The target is a DUF86 domain-containing protein, with this sequence: MRDNKLYLKDILDAMSAIERFVEGVDFENFKNNDEKSSAVIKKFEIIGEAAKNIPEDIRQMYPDVPWKEMSMFRDKLVHFYFGMKYEIIWATIKDVIPQLKPVIRKILDDLEAGK

The site is a mostly helical surface with adjoining loops, where greasy side chains lie among charged ones. A 94-residue minibinder meets it with two helices, starting from this sequence: GEEELEELEELLRELVELAFELIDKIFEAARKGKISLSEAFSLFRDVVIEVSETGDEYEEAVEKGPGEEEIEKLREKVEELIEAAKEKIEAFDQ

This is the structural model for those sequences.
């Protein structure tokens, strides 16, 4: 119970960090800024690792959440062929993170309210 | 040879661009309620895995120096993935 709130908070913090890292940044600047792109990649690794540690009982309580797909952020997303990974990572930042972050926040809010 | 690998790399870049577009379409459909968020993530996972594994095959081919038959099989696979991606994008545009 307590460890899943910690992992959920780690996921949210990493997503927020990604959003801050790319605020006002376009794809060309993201791809050509090694410090920024590497920082984002590290945050995706944190998300994927934290998602692997979410207990099965929580996963079953929220079966519509893509827990397996979030674990992929560590195992597949950062494993892409050089030069190709930036496009898929950028799509994940732009399209996936905004859809997933509110879902994770809702779960954390529910757990903090004692549900 | 090198010419065949260069042509294959061009096809891989096209596949990645289509994957990028397909991911946009998937999550637009989810935002509009046409598919569930769970379905969107499942489709997203499929796209990422297919592109990642195909890229890994290409990197191995470049590193090992593959025969003509191995290059041709990979090219055929990439062409099939490109066509499938185009069909899925068109389906979302309908």
């Amino acid at each position: 119970m307590r460890d899943n709130k910690l992992y959920l908070k780690d996921i949210l913090d990493a997503m927020s960090a990604i959003e801050r890292f790319v605020e006002g940044v376009d794809f060309e600047n993201f791809k050509n800024n090694d410090e920024k792109s590497s920082a984002v990649i590290k945050k995706f690794e944190i998300i994927g690792e934290a998602a692997k540690n979410i207990p099965e009982d929580i996963r079953q309580m929220y079966p519509d959440v893509p827990w397996k797909e979030m674990s992929m952020f560590r195992d597949k997303l950062v494993h892409f062929y050089f030069g190709m990974k930036y496009e898929i990572i950028w799509a994940t930042i732009k399209d996936v993170i905004p859809q997933l972050k509110p879902v994770i926040r809702k779960i954390l809010d529910d757990l903090e309210a004692g549900k | 040879g090198e010419e065949e690998l260069e042509e294959l790399e061009e096809l891989l870049r096209e596949l990645v661009e289509l994957a990028f577009e397909l991911i946009d379409k998937i999550f637009e459909a989810a935002r509009k309620g046409k598919i569930s968020l769970s379905e969107a993530f499942s489709l997203f996972r499929d796209v990422v895995i297919e592109v990642s594994e195909t890229g890994d095959e290409y990197e191995e081919a470049v590193e090992k120096g593959p025969g003509e038959e191995e290059i041709e099989k990979l090219r055929e696979k990439v062409e099939e993935l490109i066509e499938a991606a185009k069909e899925k994008i068109e389906a979302f545009d309908q």

The structures and binding effects that follow, however believable, are computed rather than measured. Each design mutates the running best and is compared with it.

How does predicted affinity change with I to H at position 23, where the binder's first helix rests on target A91? It falls sharply, and the binder can no longer be placed reliably. A polar ring probably suits this small nonpolar patch poorly.

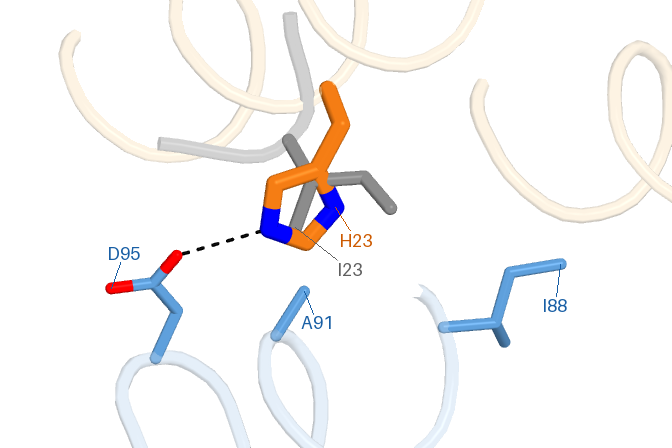
I to H at position 23 near target I88, A91 and D95, with the old side chain gray, the new one orange and target residues blue. In every panel, a dashed line is a polar contact in that particular model; the text goes by what most predictions agree on, which may be fewer bonds.

Is binding preserved, improved or reduced by S to L at position 38, a second-helix residue that grazes target D64? It is predicted to be preserved. Leucine lies against target D64 and P66, but this added contact seems to matter little, and serine stays.

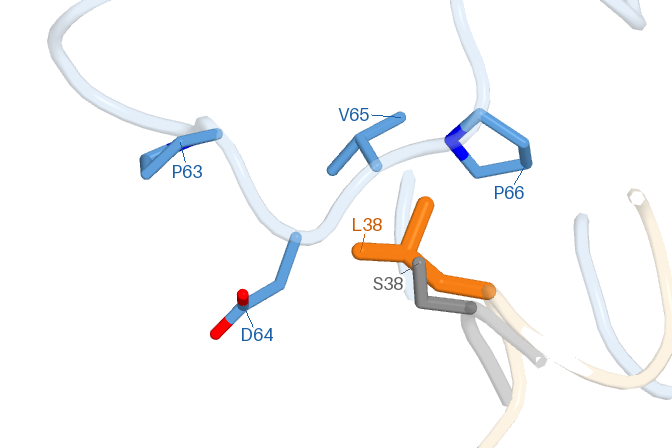
S to L at position 38, beside target D64 and P66.

What do F to Y at position 20, F to I at 27 and F to L at 41 do to binding? These rings touch target W90 and A91, D95 and V96, and P66, E69, V96 and L100, respectively. The mutations greatly impair predicted binding, leaving no trustworthy pose. Packing may suffer, but no single mutation can be blamed.

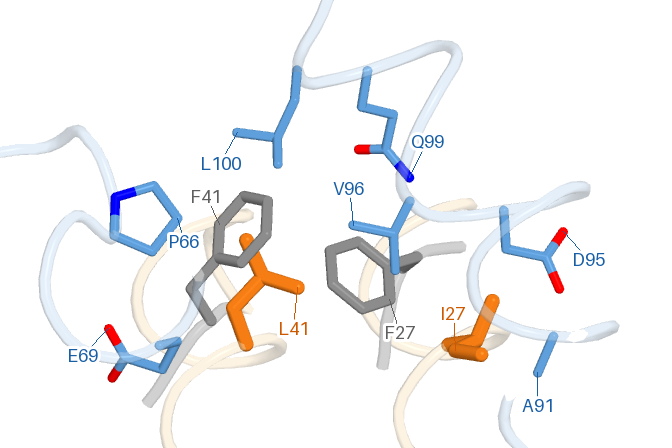
F to L at position 41 and F to I at 27, near target P66, D95, V96 and L100.

If the binder carried S to E at position 52, which touches target F80, would it bind more strongly? No, predicted binding stays about the same. Glutamate forms a salt bridge with target K76 but leaves F80, perhaps an even trade. Serine remains.

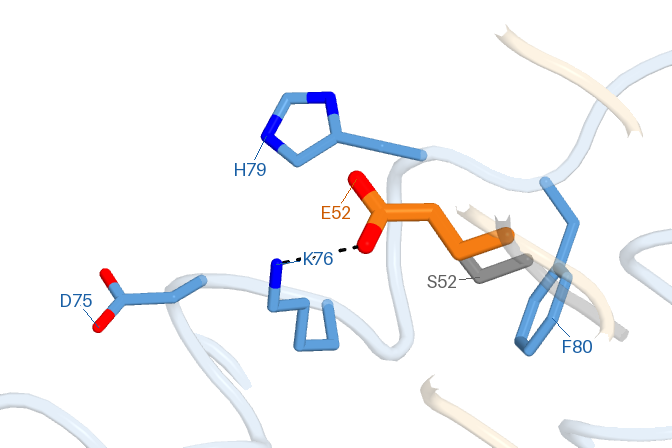
S to E at position 52, with target K76 and F80.

What happens to predicted affinity with F to Y at position 41, R to Y at 45 and V to I at 48? Binder F41 lies among target P66, E69, V96 and L100, while binder R45 touches target E69 and M72, and binder V48 shares that methionine. Affinity is predicted to fall. With the pose uncertain, contacts cannot tell us why.

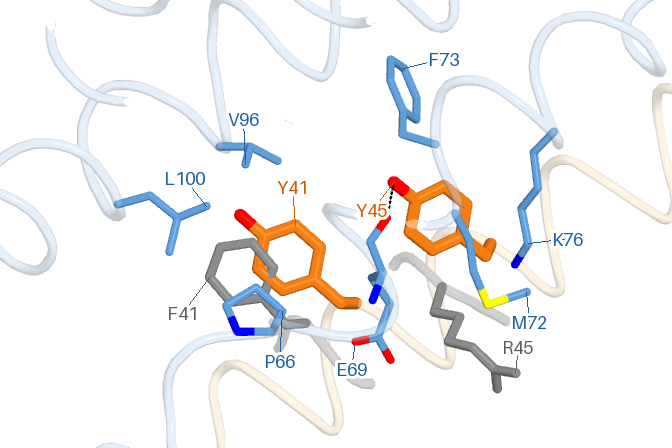
F to Y at position 41 and R to Y at 45, near target E69, M72 and V96.

How does binding fare with F to E at position 27, R to P at 45 and V to I at 48, residues that meet target D95 and V96, E69 and M72, and M72, respectively? Predicted binding is greatly reduced, with no dependable pose. Proline could disrupt the second helix, and glutamate could repel target D95.

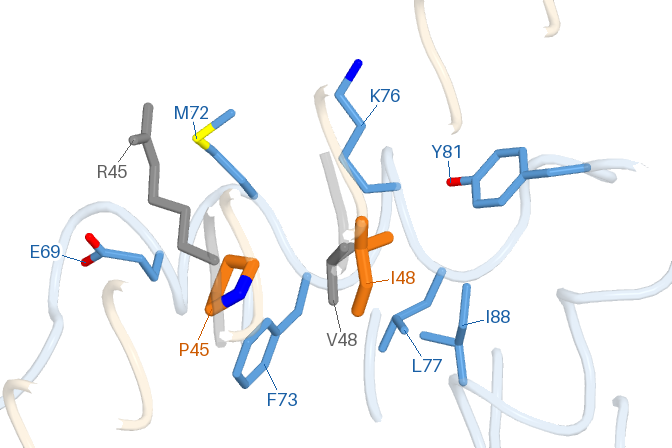
V to I at position 48 and R to P at 45, near target E69, M72 and F73.

What is the effect of F to R at position 20, A to Q at 30 and E to Q at 59? Binder F20 touches target W90 and A91, binder A30 has no lasting contact, and binder E59 meets target Y81. The mutations enhance predicted binding, and this becomes the running best. The arginine lies against target E87, while the glutamines at 30 and 59 brush target Q99 and stay on Y81, respectively. Charge complementarity with E87 may help, though this design cannot apportion credit.

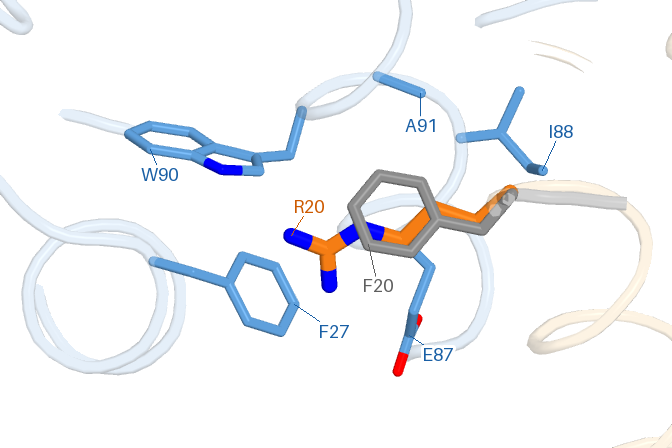
F to R at position 20, with target E87, W90 and A91.

Would E to D at position 9, V to I at 16 and Q to N at 30 strengthen binding? Binder E9 and Q30 skim target M84 and Q99, respectively, and binder V16 touches target M84, E87 and I88. No, predicted binding is about the same. Aspartate loses touch, isoleucine keeps target M84 and E87, and asparagine still skims Q99. These conservative mutations seem tolerated, but none is kept.

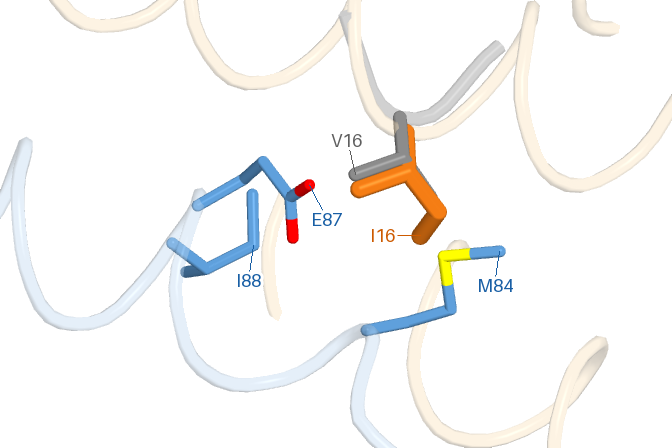
V to I at position 16, with target M84, E87 and I88.

Where does predicted affinity go with V to S at position 48, which sits against target M72 and F80? It falls. Serine makes no lasting contact, although binder I49 now reaches target M72. It is probably too small and polar for this greasy spot.

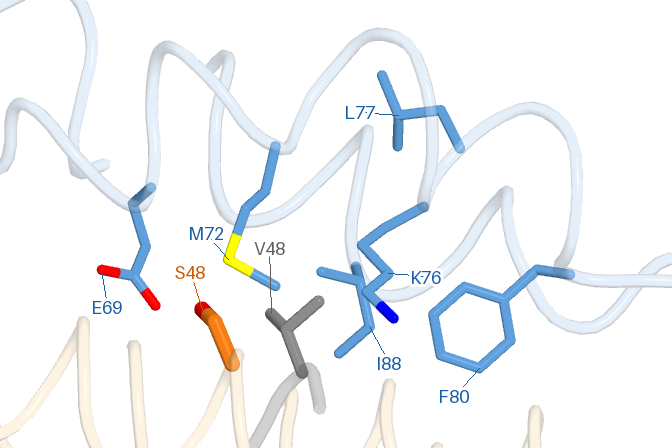
V to S at position 48, near target M72, F80 and I88.

Is binding improved, reduced or preserved by F to M at position 41, amid target P66, E69, V96 and L100? It is predicted to improve, and methionine joins the running best. It keeps the same neighbours, while binder Q30 gains a hydrogen bond to target Q99 and binder E53 a salt bridge with target K76. A flexible chain may let the helices settle more comfortably.

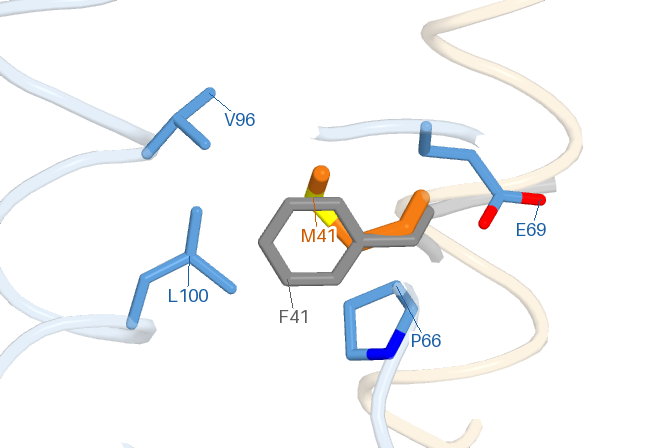
F to M at position 41, with target P66, E69, V96 and L100.

What does F to M at position 44 do, where the ring touches target M72, F73, T92 and V96? It impairs predicted binding. Methionine retains only target M72, and binder V16, I23 and Q30 also lose contacts. This pocket seems to need a broad ring.

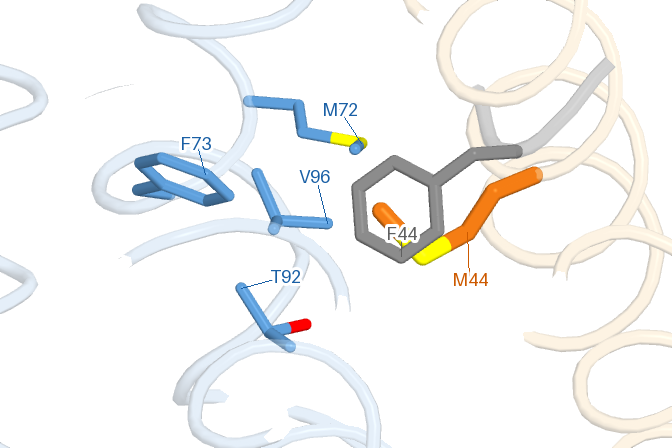
F to M at position 44, with target M72, F73, T92 and V96.

Would binding strengthen with E to K at position 9, R to F at 20 and M to F at 41? Binder E9 grazes target M84, binder R20 meets target E87, and binder M41 sits among target P66, E69, V96 and L100. No, it is predicted to weaken greatly. Lysine reaches target F82, the ring at 20 touches target E87 and A91, and the ring at 41 keeps methionine's neighbours. Binder D56 gains a hydrogen bond to target Y81, but binder Q30 loses its own to target Q99. Undoing earlier substitutions at 20 and 41 is the likely cost.

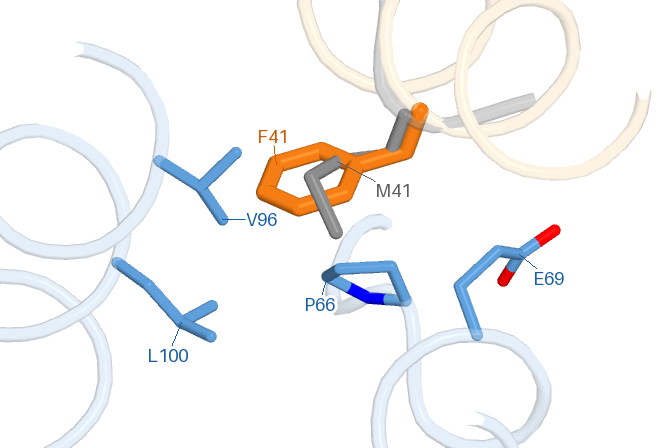
M to F at position 41, with target P66, E69, V96 and L100.

How does predicted affinity respond to V to A at position 16, S to K at 42 and F to L at 44? Binder V16 touches target M84 and E87, binder S42 grazes target E69, and binder F44 spans target M72, F73, T92 and V96. Predicted affinity falls. Alanine keeps its neighbours and lysine lies against target E69, but leucine misses target F73 and T92. Given methionine's result there, losing the ring is the chief suspect.

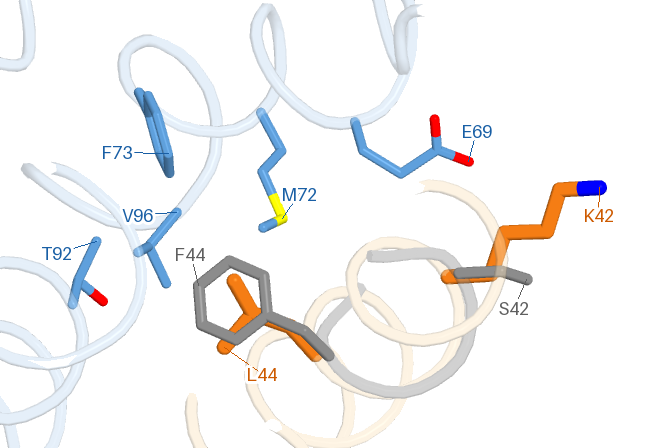
F to L at position 44 and S to K at 42, near target E69, M72, F73 and T92.

Is binding preserved, improved or reduced by E to V at position 9, F to E at 27 and Y to K at 58? Binder E9 skims target M84, binder F27 covers target D95 and V96, and binder Y58 currently has no stable partner. Predicted binding is much reduced, and the pose is unreliable. Glutamate at 27 again accompanies a large loss, suggesting repulsion from target D95, though it is never tested alone.

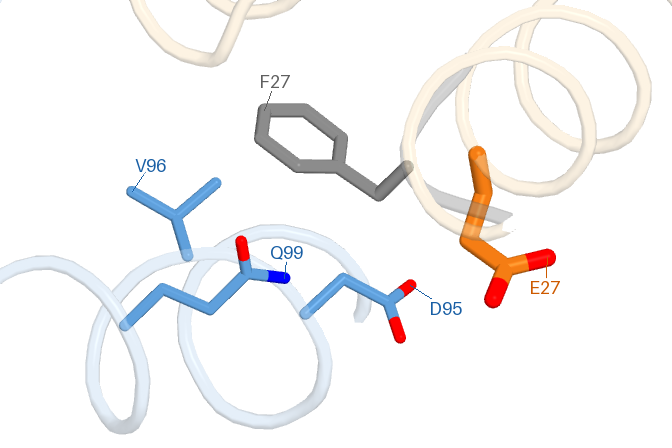
F to E at position 27, with target D95, V96 and Q99.

What does F to Y at position 44 do to binding in the pocket of target M72, F73, T92 and V96? It enhances predicted binding and is carried forward. Tyrosine keeps those contacts and adds a hydrogen bond to target T92, although binder E53 loses its salt bridge. The ring probably fills the pocket while the hydroxyl satisfies its polar edge.

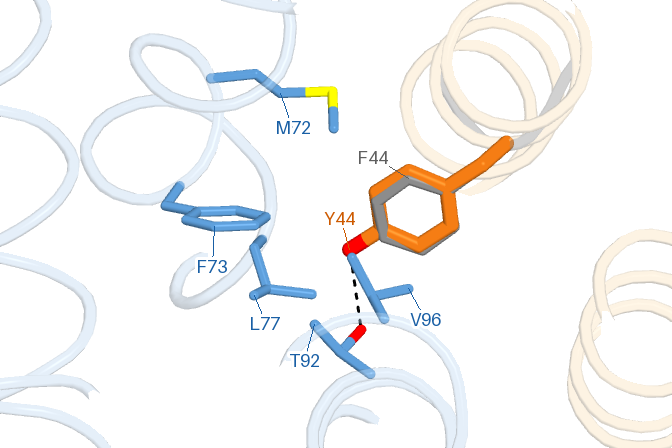
F to Y at position 44, with target M72, F73, T92 and V96.

If the binder carried S to T at position 52, against target F80, would binding get stronger? No, it is predicted to stay about level, so serine remains. Threonine still touches target F80. Binder E53 regains its bridge to target K76 while binder V48 leaves F80, changes that may cancel.

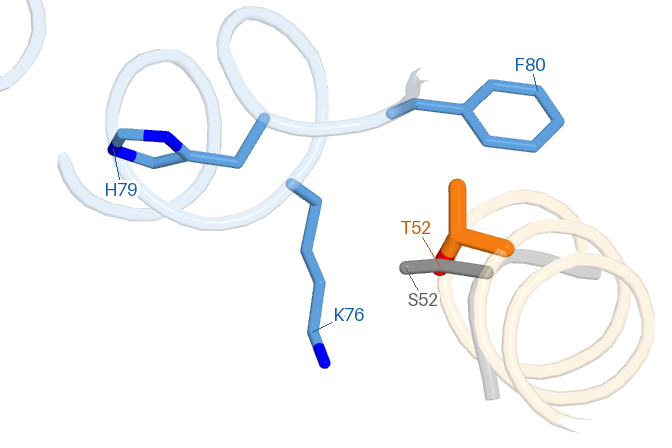
S to T at position 52, with target K76, H79 and F80.

How does predicted affinity change with V to A at position 16, E to R at 17 and R to Y at 45? Binder V16 touches target M84, E87 and I88, binder E17 has no regular partner, and binder R45 lies along target K68, E69 and M72. Predicted affinity rises, giving a new running best. Alanine keeps target M84 and E87, the new arginine reaches E87, and tyrosine retains its predecessor's neighbours without a like charge beside K68. Better charge matching is plausible, but no mutation is isolated, and those at 16 and 45 also appear in earlier, weaker designs.

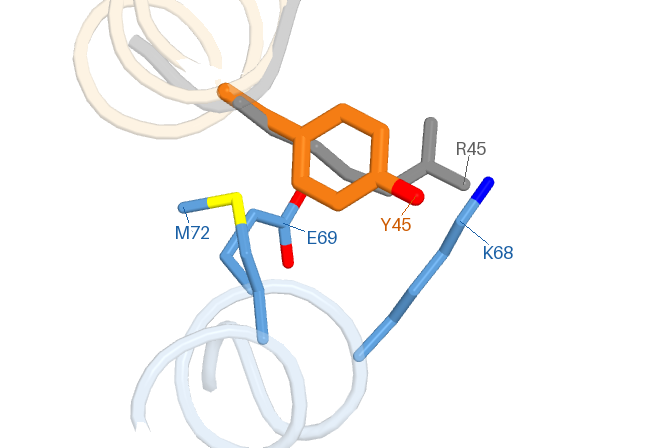
R to Y at position 45, with target K68, E69 and M72.

How does binding fare with R to F at position 20, where arginine touches the target's F27, W90 and A91 and forms a salt bridge with its E87? Predicted binding is greatly reduced. Phenylalanine still meets target E87, W90 and A91, but loses target F27 and the bridge. This lone mutation suggests that arginine's charge and reach matter.

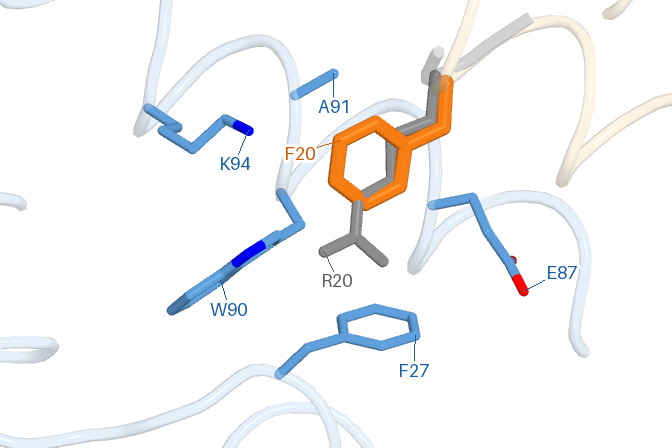
R to F at position 20, with target F27, E87, W90 and A91.

What do A to M at position 16, S to N at 42 and D to F at 56 do to binding? Binder A16 rests on target M84 and E87, while binder S42 and D56 brush target E69 and H79, respectively. The mutations severely impair predicted binding, and the pose shifts. Methionine meets target F82 and G83, asparagine hydrogen-bonds to target E69, and phenylalanine touches target F80 and Y81. Binder L12 leaves target M84, and binder R20 and I23 leave target A91, so added bulk may be displacing the first helix.

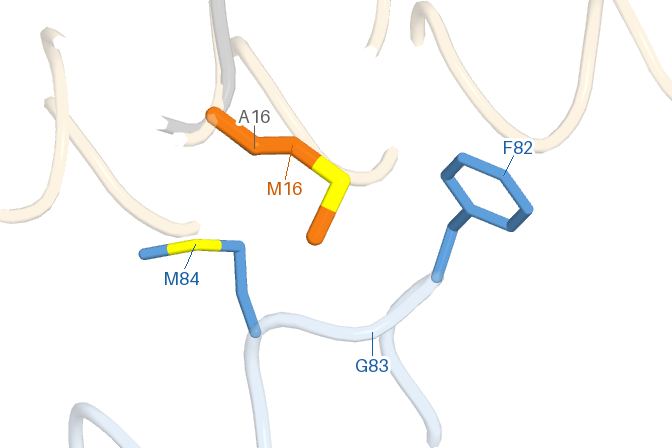
A to M at position 16 near target F82, G83 and M84, with the old binder laid onto the new pose.

The best design overall therefore carries A16, R17, R20, Q30, M41, Y44, Y45 and Q59. It is predicted to bind far better than the start, with a confidently modelled interface, and its sequence is: GEEELEELEELLRELARLARELIDKIFEAQRKGKISLSEAMSLYYDVVIEVSETGDEYQEAVEKGPGEEEIEKLREKVEELIEAAKEKIEAFDQ

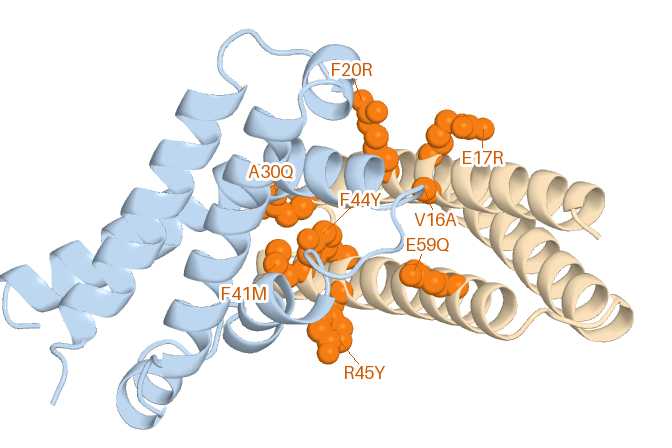
The final complex, with the target pale blue, the binder pale orange and side chains that differ from the start as orange spheres.

What does this target want from a binder? On the second helix, the predictions favor tyrosine at 44, filling the pocket by target M72, F73 and V96 and bonding to T92. They favor flexible methionine at 41, near target P66 and L100, and nonpolar valine at 48, against target M72 and F80. On the first helix, they favor arginine at 20, paired with target E87, and isoleucine at 23, over target A91. Support for phenylalanine at 27, a small residue at 16, arginine at 17 and tyrosine at 45 comes only from combined mutations. Positions 38 and 52 tolerate the changes tried without gain.

The predictions argue against losing the ring at 44, phenylalanine at 20, histidine at 23 and serine at 48. Less certainly, they discourage an acid at 27, proline at 45 and added bulk at both 16 and 56.